# Nanobody substitutions against a Strigamia maritima MD-2-related protein

The target was an MD-2-related lipid-recognition domain-containing protein from Strigamia maritima.

Target sequence: MASKTFSFFALAIIAVFIHSGHADLQYTDCGSKTGTLEKVDMIPPCVTEVCTLPSGQNVTIKLTFKSNEVAKSVTAVVHGLIGGLPFPFPLPNPNACQDSGLTCPLQASTEYQYHEELPILSSYPKLAVTIKYELVDENKEDIVCVEIPSQIK

Starting nanobody, numbered sequentially: QVQLQESGGGLVQPGGSLRLSCAASGDTSNVAYFGWYRQAPGHQRELVAVKLIGLAPIYTESVKGRFTISRDNARKMVYLQMNSLKPEDTAVYYCNALKQIERSDVLTQRHYWGQGTQVTVSS

Predicted structure:
């Protein structure tokens, strides 16, 4: 457990062999169930394995995924995991069916590109945080779930 | 290193109240949060409450509305006010600090724990 935590921590930074020949955004699928996560992008781009989220600014999150279901609605839910505990990071627009690049209902076997602004409020503490970003359907099932190791500075 | 020392545990009847205190000492700089966990015999240690500057506290569901975490930063004290106590609240309560460690522009985190204080809710 400590070795695995050290390996995942140091190796999510060092020892898991992040296989990027150039520092790229690192993410983990945390339980995508009815969709397949294909690509995660951030603006401004992550240039290291731990994304730096600038306090007091917005970052744009982009998720490219294939839906494996017909989804009538899609809600975006964001938490900051601090010490493994989920703190809500609210979005101004949690309705992914509006102004987020999706057209609902989602169709099965269809690729989508989702985008949204994530505010990094100046009141958020400046510390290591894993961004847990979920797109959930009308049944509260995860279409996609992504965790992005980050830090607020 | 952060050192944490709990106090205020004891025996109390159901429906009663206790206030746990946690004194923090040593290098308390860069502590991201303080919290309380508890462990009953034969169970894993579980979250009770966490308070982080700039964010709302988190409580485990079974204590919401009955327990309140608070901090006195000047005195380096963390408190857990426990009201309407139930036999299910019987456990050793541990103060916890999550300290942030920075190396080469990367932030990492380490947990620190106190020795624990026994709370027993029984008639």
């Amino acid at each position: 457990m400590a070795s695995k935590t050290f390996s995942f921590f140091a190796l999510a930074i060092i020892a898991v062999f992040i296989h990027s020949g150039h520092a790229d955004l690192q993410y983990t699928d945390c339980g995508s169930k009815t969709g397949t996560l294909e690509k995660v992008d951030m603006i401004p781009p992550c240039v290291t394995e731990v994304c730096t989220l600038p306090s007091g600014q917005n970052v744009t999150i982009k998720l490219t995924f294939k839906s494996n279901e017909v989804a009538k609605s899609v809600t975006a839910v964001v938490h900051g995991l601090i010490g493994g505990l989920p703190f809500p990071f609210p979005l101004p627009n949690p309705n992914a069916c509006q102004d987020s690049g999706l057209t609902c209902p989602l169709q099965a076997s269809t690729e989508y590109q989702y985008h949204e602004e994530l505010p990094i409020l100046s009141s958020y503490p400046k510390l290591a945080v894993t961004i847990k970003y979920e797109l959930v359907d009308e049944n509260k099932e995860d279409i996609v779930c992504v965790e992005i190791p980050s830090q607020i500075k | 290193q952060v050192q944490l020392q709990e106090s205020g545990g004891g025996l109390v009847q159901p429906g009663g109240s206790l206030r746990l205190s946690c004194a923090a000492s040593g290098d308390t700089s860069n502590v991201a949060y303080f919290g309380w966990y508890r462990q009953a015999p034969g169970h894993q240690r579980e979250l009770v409450a966490v308070k982080l500057i700039g964010l709302a506290p988190i409580y485990t569901e079974s204590v919401k509305g009955r327990f309140t975490i608070s901090r006195d930063n000047a005195r380096k004290m963390v408190y857990l006010q426990m009201n309407s106590l139930k036999p299910e609240d019987t456990a050793v309560y541990y103060c916890n600090a999550l300290k942030q460690i920075e190396r080469s522009d990367v932030l990492t985190q380490r947990h620190y724990w106190g020795q624990g204080t026994q709370v027993t809710v029984s008639s």

All structures and outcomes were computed, with nothing measured by experiment.

## Candidate 1: Tyr33Arg

Tyr33Arg, in CDR1, was predicted to bind worse than the starting design, which remained the template for further substitutions. The tyrosine had packed against target Ile82 and Leu85, whereas the variant could not be docked with confidence. A charged side chain probably suited this hydrophobic patch poorly.

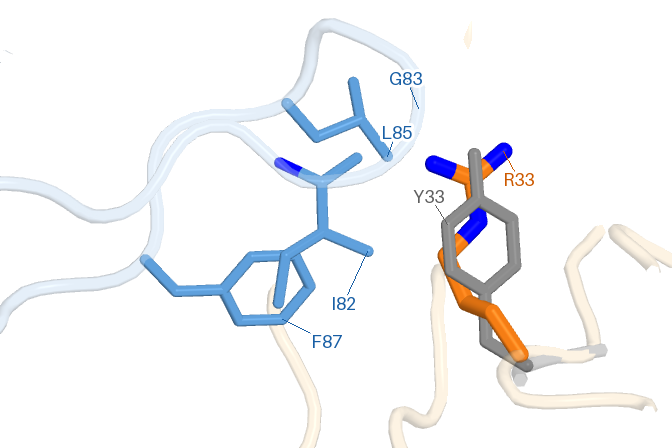
Tyr33Arg is overlaid on the earlier pose near Ile82, Gly83, Leu85 and Phe87, with the old side chain gray, the new one orange and target residues blue. Here and below, any dashes link polar atoms that lie close in one sampled model; the description keeps to bonds found in a majority of the models.

## Candidate 2: Ala56Asn

Ala56Asn, in CDR2, left predicted binding about the same and was not kept. Both side chains only grazed target Phe87.

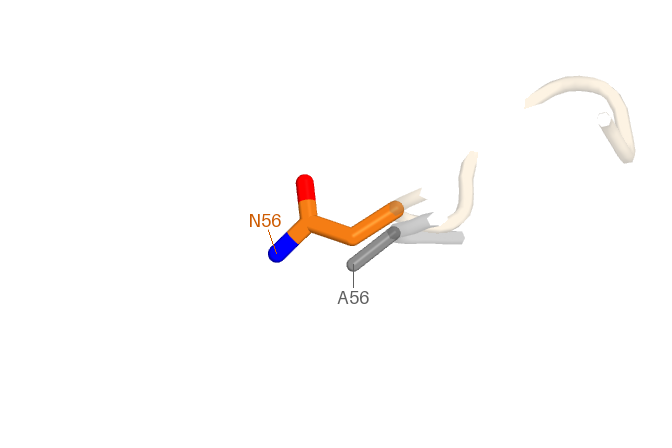
Ala56Asn is shown with no target residue close enough to draw.

## Candidate 3: Val106Asp and Gln109Phe

With Val106Asp and Gln109Phe in CDR3, predicted binding hardly changed, so the template stood. Asp106 lost valine's faint target contacts. Phe109 packed on target Ile82 and Ala128 but gave up glutamine's hydrogen bonds to the Gly83 and Ala128 backbone. Binder Glu102 also lost its salt bridge to target Lys153. Gains and losses may have cancelled.

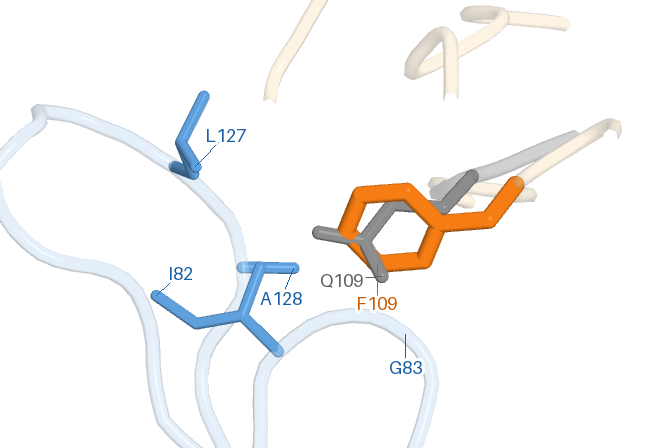
Gln109Phe is shown with target Ile82, Gly83, Leu127 and Ala128.

## Candidate 4: Leu55Trp

Leu55Trp, in CDR2, was predicted to bind far better and became the template. Leucine had packed on target Phe87, Tyr124 and Pro125. Tryptophan lay against Phe87, Pro88, Phe89 and Tyr124, and hydrogen-bonded to the Pro88 backbone. The gain likely came from the indole, which offers both a broad face for aromatic and proline rings and an NH donor that leucine's side chain lacks.

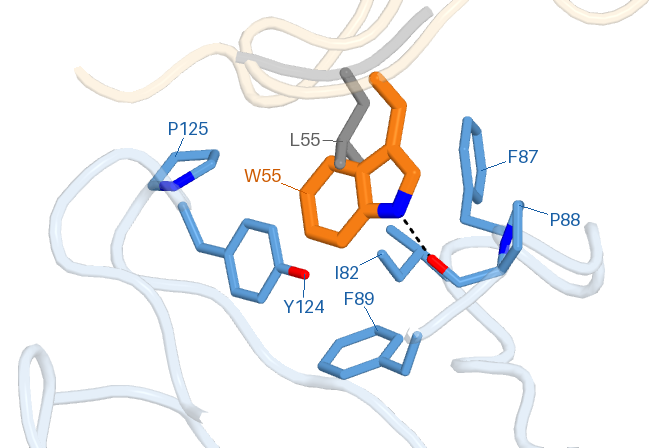
Leu55Trp is shown with target Ile82, Phe87, Pro88, Phe89, Tyr124 and Pro125.

## Candidate 5: Ile58Leu and Asp105Ala

Together, Ile58Leu in CDR2 and Asp105Ala in CDR3 were predicted to bind worse and were dropped. Position 58 still packed on target Phe87. Ala105 kept the backbone hydrogen bonds to target Gln151 and Lys153 but lost aspartate's salt bridge to Lys153. Neither substitution could be blamed individually.

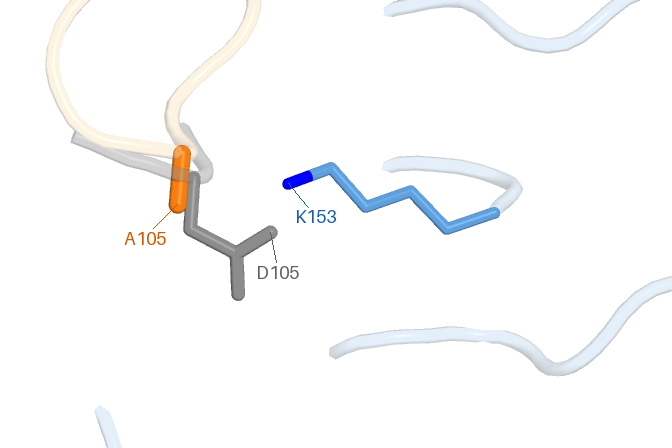
Asp105Ala is shown with target Lys153.

## Candidate 6: Leu52Tyr and His111Gln

The candidate carrying Leu52Tyr in CDR2 and His111Gln in CDR3 was predicted to bind far worse and was discarded. No reliable pose emerged. Leu52 had sat among target Ile82, Phe87 and Leu127, while His111 had only brushed Gly83. A larger, hydroxyl-bearing ring may have crowded that nonpolar site, although the substitutions were not separated.

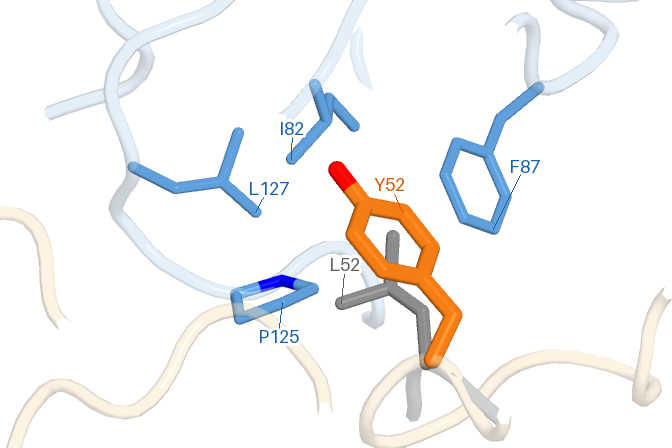
Leu52Tyr is overlaid on the earlier pose with target Ile82, Phe87, Pro125 and Leu127.

## Candidate 7: Gly54Val, Ile101Tyr and Leu107Tyr

Gly54Val in CDR2, with Ile101Tyr and Leu107Tyr in CDR3, was predicted to bind better, and all three entered the template. Val54 packed on target Ser123, which glycine had scarcely reached. Position 101 had no steady contact before or after. Tyr107 retained leucine's packing on target Leu127, Ala128, Gln151 and Lys153 and its backbone hydrogen bond to Gln151, while extending to Lys126. Binder Gln100 also gained a hydrogen bond to the Lys126 backbone. Wider coverage plausibly helped, but the credit belonged to the group.

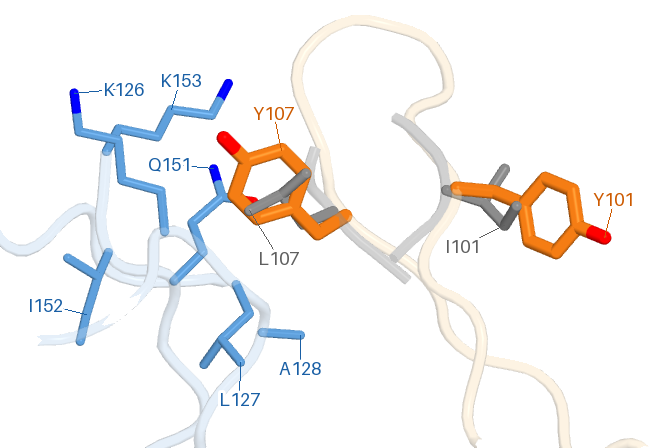
Leu107Tyr and Ile101Tyr are shown with target Lys126, Leu127, Ala128, Gln151, Ile152 and Lys153.

## Candidate 8: Val106Leu

Val106Leu was predicted to bind worse and was not adopted. Valine had lightly touched target Val50, Gln151 and Lys153, whereas leucine packed on that Val50. These contacts did not explain the decline.

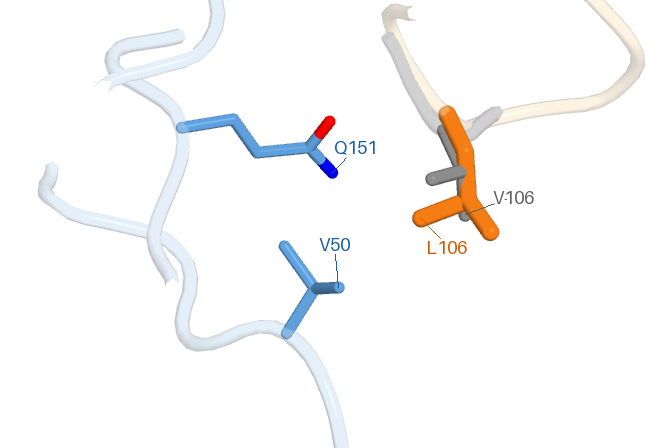
Val106Leu is shown with target Val50 and Gln151.

## Candidate 9: Ser29Arg and Ala32Ile

The CDR1 pair Ser29Arg and Ala32Ile was predicted to bind better and joined the template. Neither residue at position 29 steadily touched the target. Ile32 packed on target Leu127, which alanine had barely reached, while binder Tyr33 lost contact with target Gly83. The added hydrophobic packing was a plausible cause, though it was not isolated.

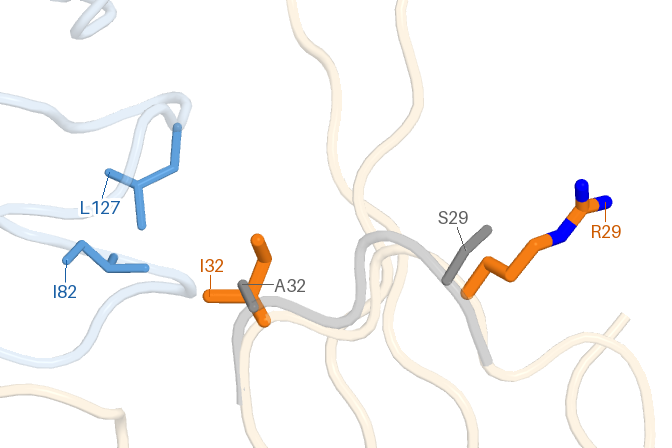
Ala32Ile and Ser29Arg are shown with target Ile82 and Leu127.

## Candidate 10: Thr28Leu, Ser104Gly and Val106Leu

Combining Thr28Leu in CDR1 with Ser104Gly and Val106Leu in CDR3 made little predicted difference, and none was retained. Positions 28 and 104 still lacked steady contacts. Leu106 again packed on target Val50, while binder Glu102 and Asp105 lost their salt bridges to target Lys153 at no evident net cost.

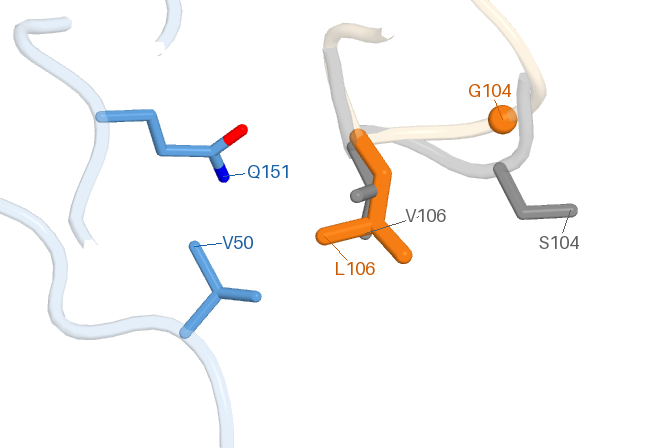
Val106Leu and Ser104Gly are shown with target Val50 and Gln151.

## Candidate 11: Val106Leu

On this template, Val106Leu alone was predicted to bind about equally well and was set aside. Leucine packed on target Val50 as before. Neutral here and unfavorable earlier, that contact evidently brought no net benefit.

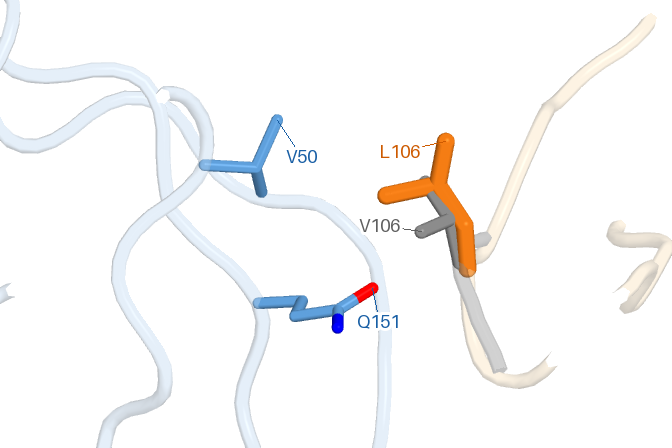
Val106Leu is shown beside target Val50 and Gln151.

## Candidate 12: Tyr33Lys and Ile53Val

Tyr33Lys, paired with Ile53Val in CDR2, was predicted to bind worse, leaving the template unchanged. Lys33 hydrogen-bonded to the target Gly83 backbone but gave up tyrosine's packing on Ile82, Leu85 and Phe87. Val53 lost only a marginal contact with target Pro125. As with arginine, losing the ring at position 33 was the likely problem.

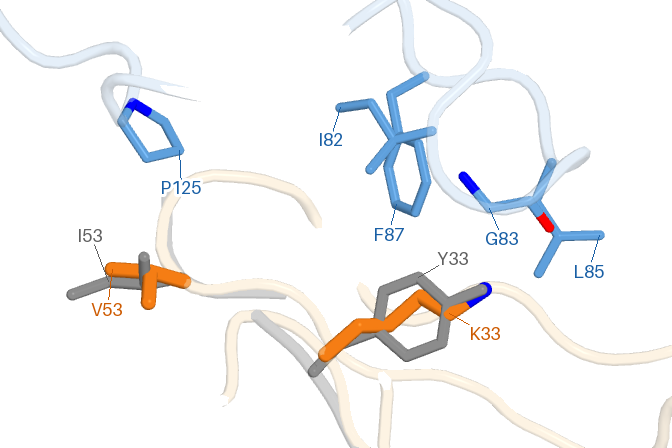
Tyr33Lys and Ile53Val are shown with target Ile82, Gly83, Leu85, Phe87 and Pro125.

## Candidate 13: Asp105Gly

Predicted binding was essentially unchanged by Asp105Gly, which was not kept. The salt bridge to target Lys153 vanished, while the backbone hydrogen bonds to Gln151 and Lys153 persisted. The bridge thus appeared dispensable, casting doubt on it as the explanation for candidate 5.

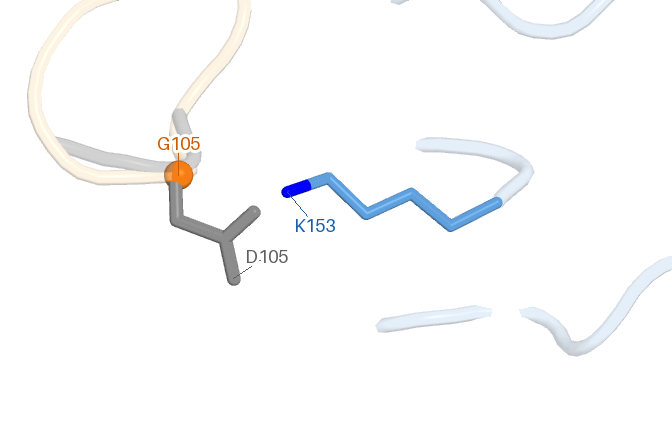
Asp105Gly is shown with target Lys153.

## Candidate 14: Tyr107Pro

Tyr107Pro was predicted to bind worse and was rejected. Of tyrosine's broad packing, only the contact with target Ala128 survived. The backbone hydrogen bond to Gln151 disappeared, consistent with proline's lack of an amide hydrogen. Binder Glu102 and Asp105 also lost their bonds to target Lys153, suggesting a wider disturbance of the loop.

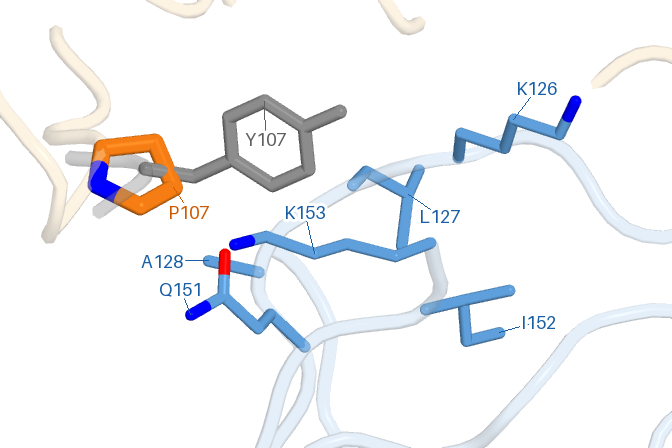
Tyr107Pro is shown with target Lys126, Leu127, Ala128, Gln151, Ile152 and Lys153.

## Candidate 15: Tyr33Val and Gln109Arg

With Tyr33Val and Gln109Arg, the design was predicted to bind far worse, so the template stayed. Arg109 preserved glutamine's packing and hydrogen bond at target Ala128. Val33, however, only skimmed target Ile82, and binder Leu98 lost its packing on Ile82 and Gly83. Binder Tyr107 also lost its hydrogen bond to target Gln151. Although not isolated, the valine result suggested that position 33 needed size as well as hydrophobicity.

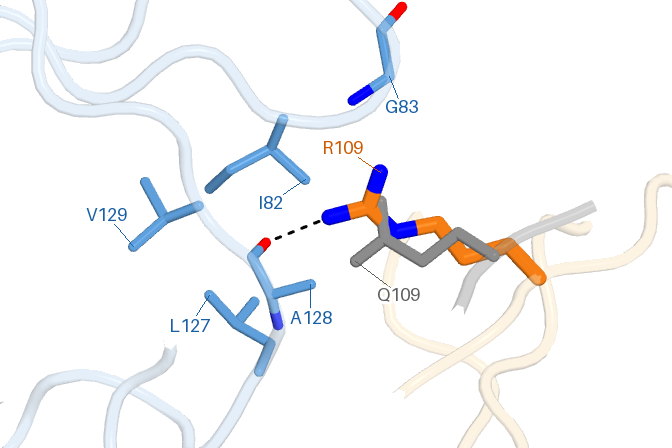
Gln109Arg is shown with target Ile82, Gly83, Leu127, Ala128 and Val129.

## Candidate 16: Ile53Val and Val54Leu

Ile53Val with Val54Leu was predicted to bind much like the template and was not carried forward. Leu54 packed on target Tyr124, which valine had only brushed. Val53 slipped away from target Pro125, and binder Trp55 lost contact with target Ile82. This stretch seemed tolerant of modest size changes.

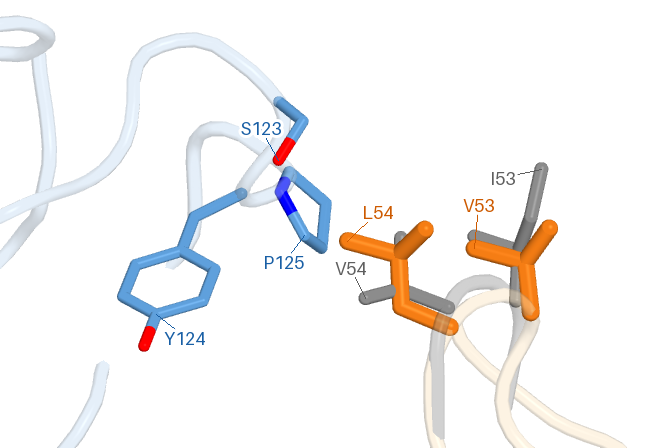
Val54Leu and Ile53Val are shown with target Ser123, Tyr124 and Pro125.

## Candidate 17: Tyr107Asn

Tyr107Asn was predicted to bind far worse and was dropped. Asparagine kept the backbone hydrogen bond to target Gln151 but none of tyrosine's packing. The salt bridges to target Lys153 also disappeared, as did binder Gln109's packing on Ala128. Together with the proline result, this implied that position 107 needed a bulky side chain.

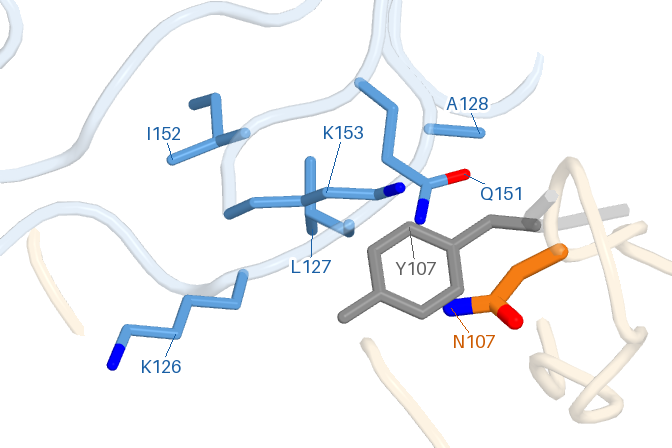
Tyr107Asn is shown with target Lys126, Leu127, Ala128, Gln151, Ile152 and Lys153.

## What the predictions favored

The best design was candidate 9, carrying Ser29Arg, Ala32Ile, Gly54Val, Leu55Trp, Ile101Tyr and Leu107Tyr. It was predicted to bind far better than the start, with a confidently modelled interface.

Final sequence: QVQLQESGGGLVQPGGSLRLSCAASGDTRNVIYFGWYRQAPGHQRELVAVKLIVWAPIYTESVKGRFTISRDNARKMVYLQMNSLKPEDTAVYYCNALKQYERSDVYTQRHYWGQGTQVTVSS

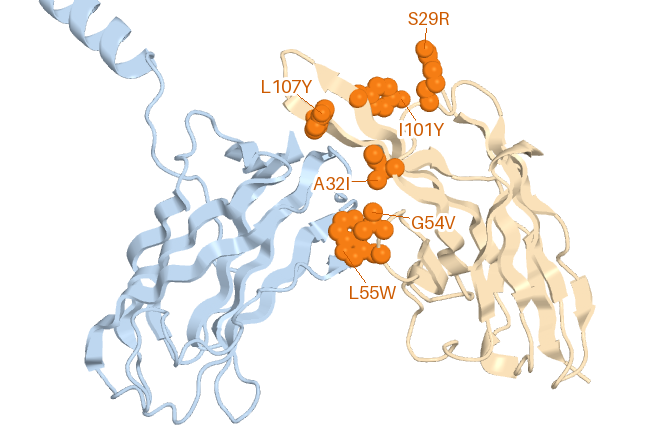
The final complex is shown with the target pale blue, the binder pale orange and side chains that differ from the start as orange spheres.

The predictions favored broad hydrophobic coverage of target Ile82, Leu85 and Phe87, supplied by binder Tyr33 and the aliphatic Leu47, Val50, Leu52, Ile58 and Leu98. Tryptophan at binder position 55 gave the clearest single gain, extending that coverage to target Pro88 and Phe89 and adding a hydrogen bond.

Around target Leu127, Ala128 and Gln151, they favored bulk at binder position 107 and probably isoleucine at 32, with Gln100 and Gln109 hydrogen-bonding to the target backbone. The salt bridges to target Lys153 appeared secondary.

They argued against charged or small residues at binder position 33, proline or asparagine at 107 and, less certainly, tyrosine at 52. Enlarging the peripheral side chains at 56 and 106 brought no predicted benefit.